# Fitting a nanobody to ThiS, one mutation at a time

How does a binder grip a surface where greasy and polar groups sit side by side? This site on the thiamine biosynthesis protein ThiS, from a Poribacteria bacterium, combines a leucine-bearing helix, a strand and loops carrying charges. Covering hydrocarbon generally pays, but each buried polar group needs a partner to replace the water it loses.

Target sequence: MLDSLNHKVILVKKKNITISINGKKQEISGNIDLLQLIGSLGFDPTKPGVAVAVNCEVVPQKMWSETRINPDSEIEIIHAVQGG

Starting nanobody: QVQLVESGGGVVQAGGSLRLSCAASGSTSNINMMAWYRQAPGNVRRLVAAIFIKTRSTNYEDSVRGRFTISRDNAENTVSLQMNSLKPEDTAIYYCNVVLWDPEDELYVGSWGQGTQVTVSS

All structures and outcomes here are computed predictions, with no experiment behind them. Numbering runs sequentially along each chain rather than by an antibody scheme, and residues belong to the binder unless marked as the target's.

In the starting model, CDR1 meets the target helix around Q36 and S40, CDR2 covers the target loop from D44 to T46, and CDR3 lies along the target strand from Q26 to S29. The framework also touches the target. This design is the first running best.

## Step 1: M to L at position 33

The predicted interface with leucine at 33 is far worse than that of the running best. M33, in CDR1, rests against target Q36, whereas the variant has no reliable binding pose. Both side chains are hydrophobic, so shape may be the problem. Methionine stays.

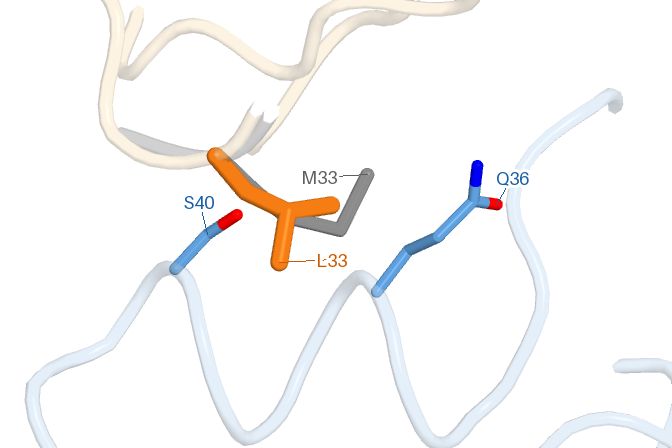
M to L at position 33, overlaid on the earlier pose, with the old side chain gray, the new one orange and target Q36 and S40 blue. Only one of the repeated predictions is pictured each time, with dashes for its possible hydrogen bonds; the text counts only contacts that most of the models share.

## Step 2: L to S at position 107

The short version for serine at 107: likely much better binding. L107, in CDR3, lies against target N16, E27 and I28. Serine gives up target I28, keeps E27 and forms a hydrogen bond to N16. A small hydroxyl plausibly suits these polar neighbors better than a hydrocarbon does. S107 joins the running best.

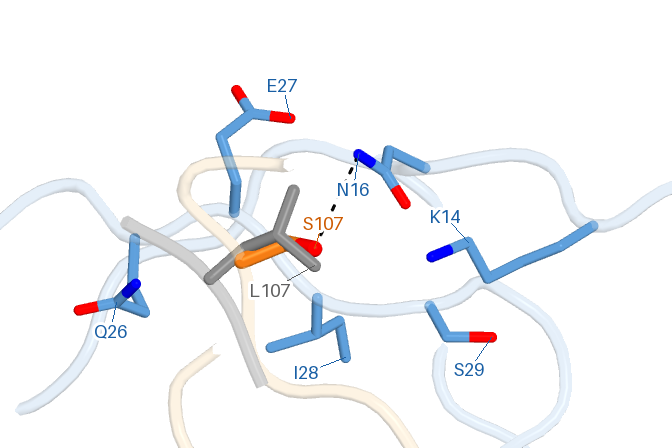
L to S at position 107, with target N16, E27 and I28.

## Step 3: N to Y at position 32

With tyrosine at 32, predicted binding strength shrinks sharply. N32, in CDR1, hydrogen bonds to the backbone of target S40 and touches target G42. The variant cannot be placed with confidence, perhaps because a long ring cannot reproduce a short amide's approach to that backbone. Asparagine stays.

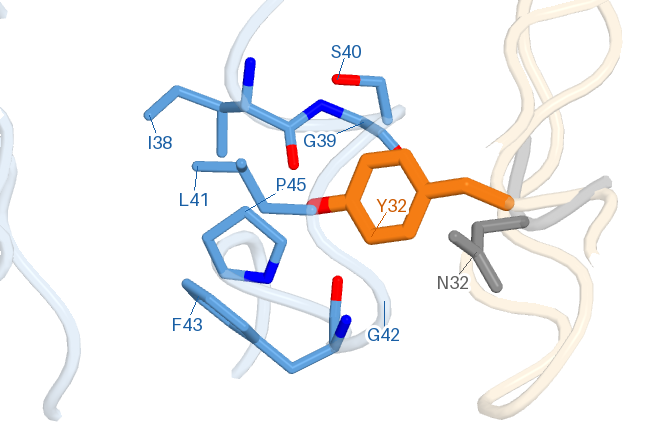
N to Y at position 32, overlaid on the earlier pose near target S40, G42 and P45.

## Step 4: N to R at position 32

Computationally, the binder carrying arginine at 32 compares very unfavorably with the running best. No dependable pose emerges. Arginine can donate hydrogen bonds, but it is probably too long to replace the one from N32 to target S40. The mutation is dropped.

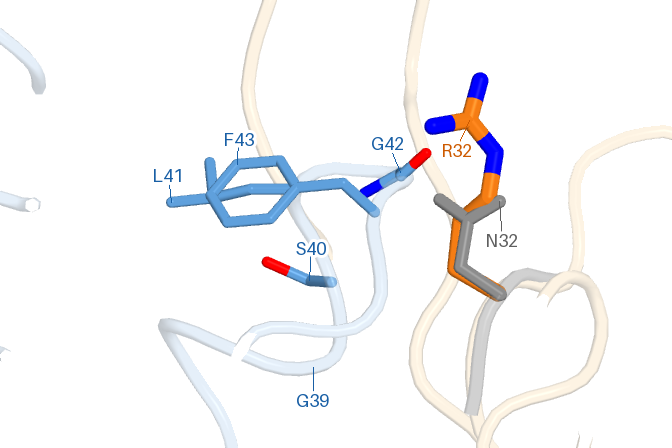
N to R at position 32, overlaid on the earlier pose near target G39 through F43.

## Step 5: N to V at position 32

Should the binder carry valine at 32, its affinity is expected to fall steeply. Valine is compact, but its side chain cannot hydrogen bond to target S40, and the pose becomes uncertain. Together, the substitutions suggest that both size and polarity matter here. N32 remains.

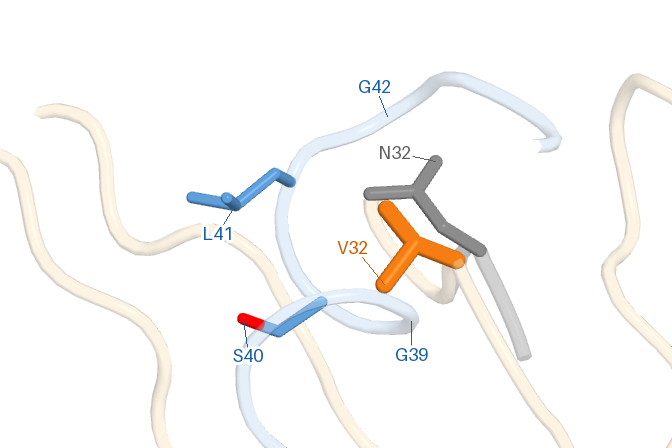
N to V at position 32, overlaid on the earlier pose near target G39 through G42.

## Step 6: S to Q at position 107

The modelled interface with glutamine at 107 is much poorer than that of the running best. S107 bonds to target N16 and touches target E27, while the variant finds no convincing placement. Polarity alone seems insufficient: leucine and glutamine are both larger than serine, and both fare worse. Serine stays.

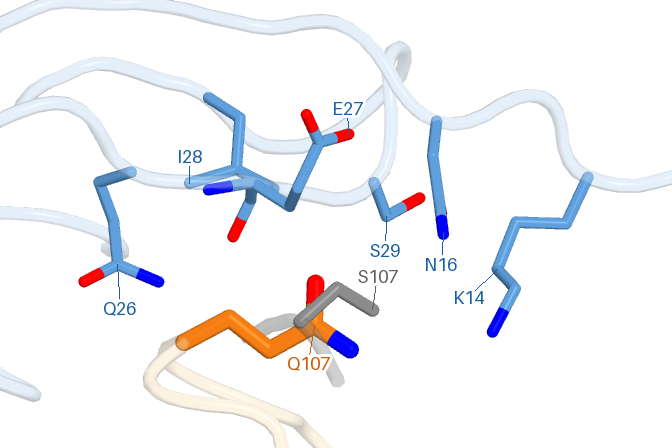
S to Q at position 107, overlaid on the earlier pose near target K14, N16 and E27.

## Step 7: F to D at position 52

In brief, aspartate at 52 means far weaker predicted binding. F52, in CDR2, spreads over target G39, D44, P45 and T46. The variant has no trustworthy pose, possibly because it removes that cover and brings a negative charge near target D44. Phenylalanine is kept.

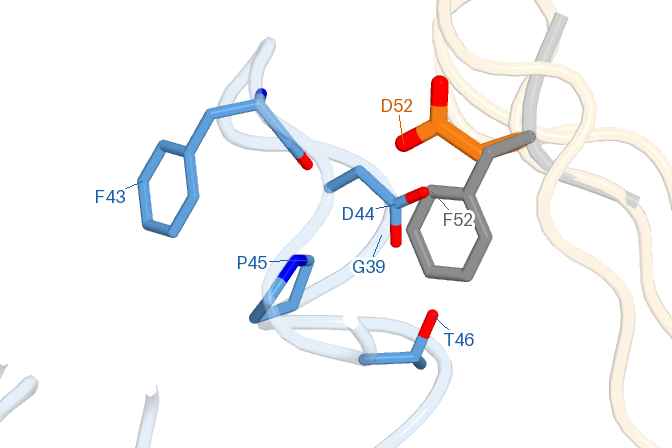
F to D at position 52, overlaid on the earlier pose near target D44, P45 and T46.

## Step 8: D to I at position 105

For the variant with isoleucine at 105, computed binding strength drops a long way. D105, in CDR3, forms a salt bridge with target K14 in the running best. Isoleucine cannot pair with a charge, which may be why the binder no longer docks reliably. Aspartate stays.

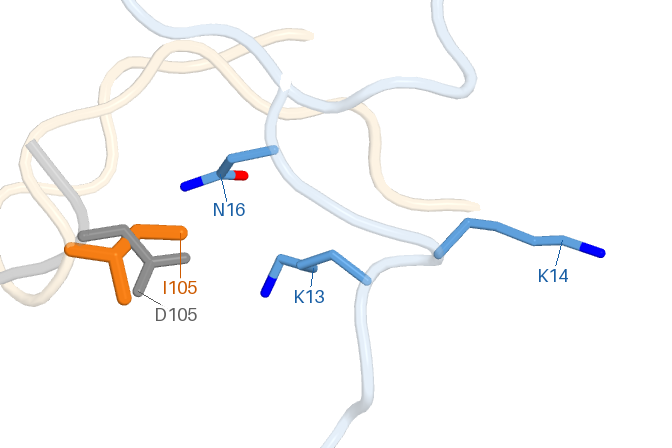
D to I at position 105, with target K13, K14 and N16.

## Step 9: E to Y at position 106

In the prediction, the binder carrying tyrosine at 106 binds far less favorably than the running best. E106, in CDR3, only grazes target E27, yet the variant lacks a credible pose. The contacts do not explain so large an effect. Glutamate remains.

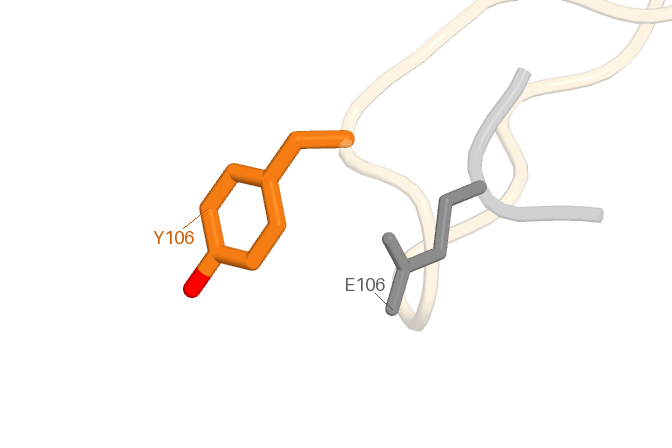
E to Y at position 106, overlaid on the earlier pose, with no target residue close enough to draw.

## Step 10: Y to I at position 108

Give the binder isoleucine at 108, and its predicted affinity rises. Y108, in CDR3, contacts target Q26, I28, S40 and L41. Isoleucine keeps the first two and trades the others for target L37, while the backbone hydrogen bonds to target E27 and S29 persist. G110 also gains a backbone hydrogen bond to target S29.

The smaller hydrophobic side chain may fit better between strand and helix, letting CDR3 settle. I108 is carried forward.

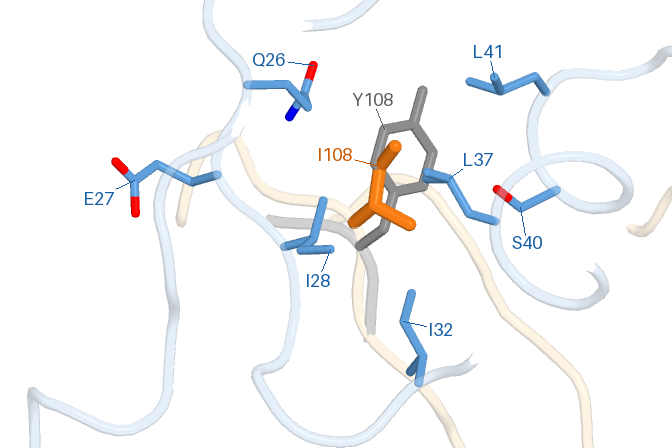
Y to I at position 108, with target Q26, I28, L37, S40 and L41.

## Step 11: F to L at position 52

The computed interface with leucine at 52 is worse than that of the running best. F52 now covers target D44, P45 and T46. Leucine reaches only the first two, and T55 loses its contact with target D44. A flat ring seems to span this loop better, so F52 stays.

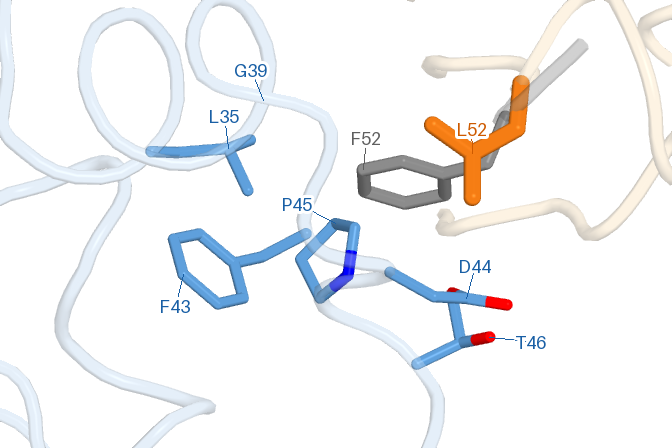
F to L at position 52, with target D44, P45 and T46.

## Step 12: F to Y at position 52

The short version for tyrosine at 52: little change in predicted binding. The ring keeps target P45 and exchanges target D44 and T46 for G39, while L47 loses target S65. Either aromatic ring appears acceptable, and the running best retains phenylalanine.

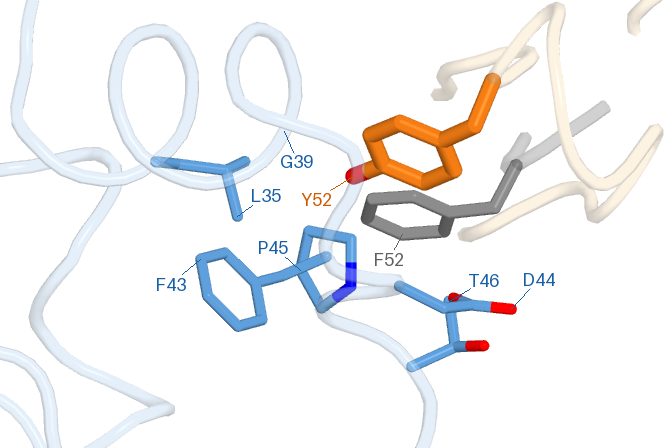
F to Y at position 52, with target G39, D44, P45 and T46.

## Step 13: G to Y at position 110

With tyrosine at 110, modelled binding strength shrinks greatly. G110, in CDR3, bonds to target S29 through its backbone. Tyrosine also bonds to that serine and leans on it and target I32. Elsewhere, D62 gains a salt bridge with target K62, and I108 reaches target S40.

However, S107 loses target E27, and I108 loses both target Q26 and its backbone bond to target E27. Disturbed strand pairing probably outweighs the gains. Glycine stays.

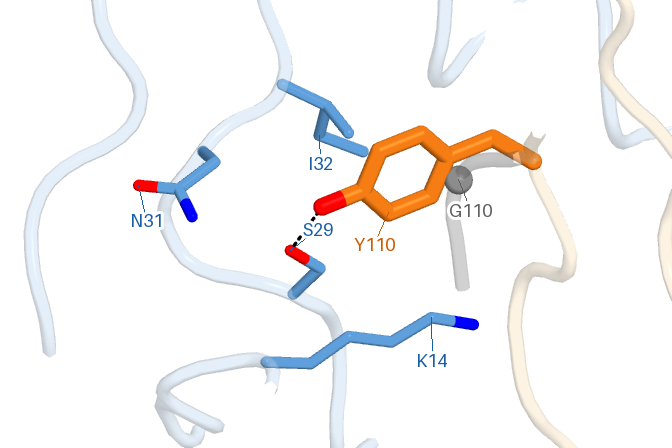
G to Y at position 110, with target S29, N31 and I32.

## Step 14: I to D at position 108

Computationally, the binder carrying aspartate at 108 falls far short of the running best. I108 nestles against target Q26, I28 and L37, whereas the variant has no settled pose. Burying a charge in a largely hydrophobic spot is likely costly. Isoleucine remains.

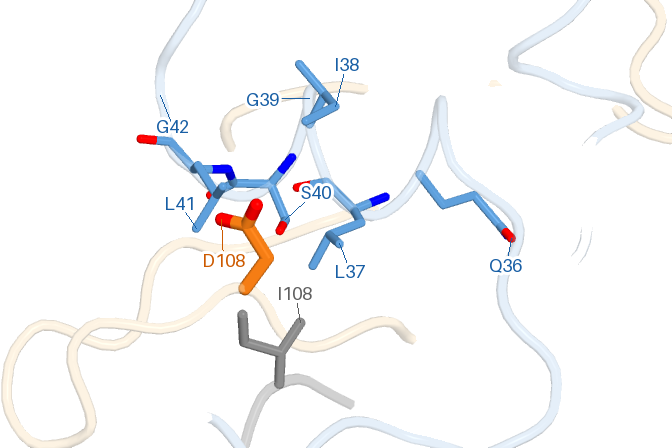
I to D at position 108, overlaid on the earlier pose near target L37, S40 and L41.

## Step 15: G to F at position 110

Should the binder carry phenylalanine at 110, its affinity is predicted to plunge. Contacts with target S29 and I32 replace glycine's backbone bond, and I108 picks up target S40. As with tyrosine, S107 loses target E27, while I108 loses target Q26 and its backbone bond to E27. The repeated pattern points to ring bulk as the cause. G110 is kept.

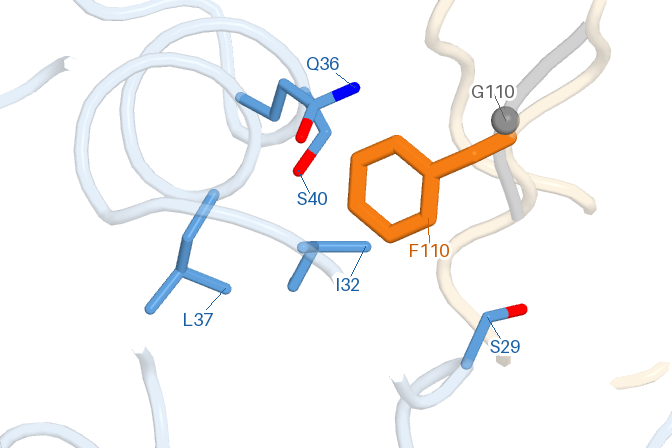
G to F at position 110, with target S29, I32 and S40.

## Step 16: F to R at position 52

The predicted interface with arginine at 52 is far worse than that of the running best. A positive charge might seem a good match for target D44, but no reliable pose results. The target surface around P45, which phenylalanine covers, apparently prefers a neutral ring to either charge. F52 stays.

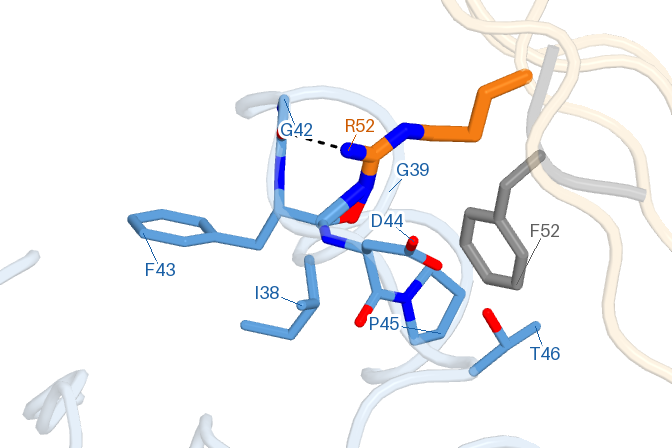
F to R at position 52, with target G39, D44, P45 and T46.

## Step 17: M to I at position 33

In brief, isoleucine at 33 means better predicted binding. M33 touches target Q36 and G39. Isoleucine adds target S40, and Y37 gains a hydrogen bond to target Q36. In exchange, N32 loses its bond to the backbone of target S40, V99 loses its contact with that residue, and L47 leaves target L35.

Isoleucine branches nearer the backbone than leucine does, and that shape may be why it suits this helix better than either its isomer or unbranched methionine. I33 enters the running best.

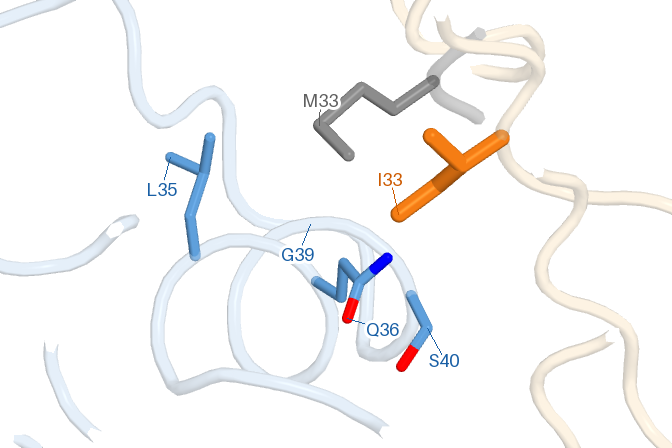
M to I at position 33, with target L35, Q36, G39 and S40.

## Step 18: D to F at position 105

For the variant with phenylalanine at 105, predicted binding strength holds roughly steady. D105 by now only brushes target K14, and phenylalanine rests on target K13 instead. Aspartate may matter less than when isoleucine replaced it, since its salt bridge is already gone, though both the background and the substitute differ. D105 stays.

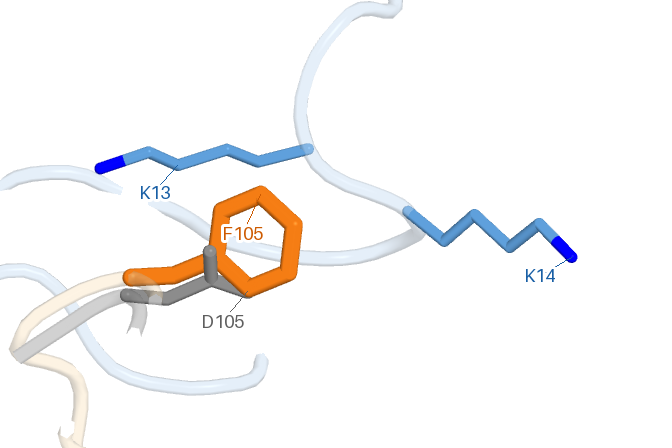
D to F at position 105, with target K13 and K14.

## The resulting design

The overall best combines M to I at position 33, L to S at position 107 and Y to I at position 108. It is predicted to bind far better than the start, with a confidently modelled interface.

Final sequence: QVQLVESGGGVVQAGGSLRLSCAASGSTSNINIMAWYRQAPGNVRRLVAAIFIKTRSTNYEDSVRGRFTISRDNAENTVSLQMNSLKPEDTAIYYCNVVLWDPEDESIVGSWGQGTQVTVSS

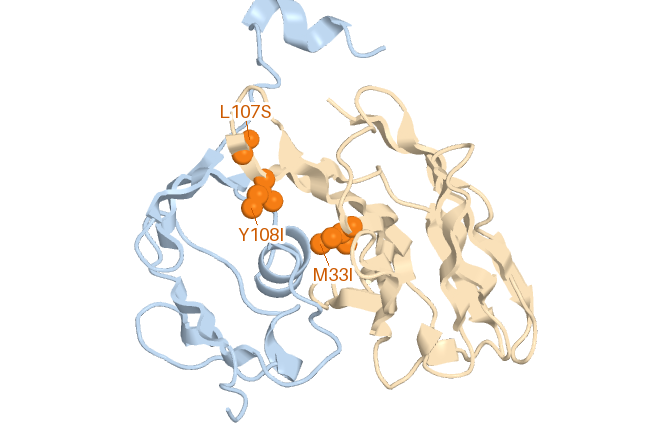
The whole final complex, with the target pale blue, the binder pale orange and the side chains that differ from the start as orange spheres.

## What this target wants from a binder

Along the target strand, the predictions favor a CDR3 that pairs backbone to backbone with target E27 and S29. That goes with a small polar serine at 107, a compact hydrophobic isoleucine at 108 and glycine at 110. At the target helix they favor asparagine at 32 and isoleucine at 33, and over target P45, phenylalanine or tyrosine at 52.

Polar contacts untested by mutation complete the modelled interface. Y37 and N97 bond to target Q36, Y37 also to target D33, and S57 to target D44, while R46 and D102 form salt bridges with target E66 and K14 respectively.

The predictions disfavor either charge at 52, aspartate at 108, rings at 110, larger side chains at 107, leucine at 33 or 52, and every replacement tried at 32. The acidic residues at 105 and 106 deserve caution too, although 105 tolerates phenylalanine in the final background. New contacts appear to be a poor trade when they cost the backbone pairing with the target strand.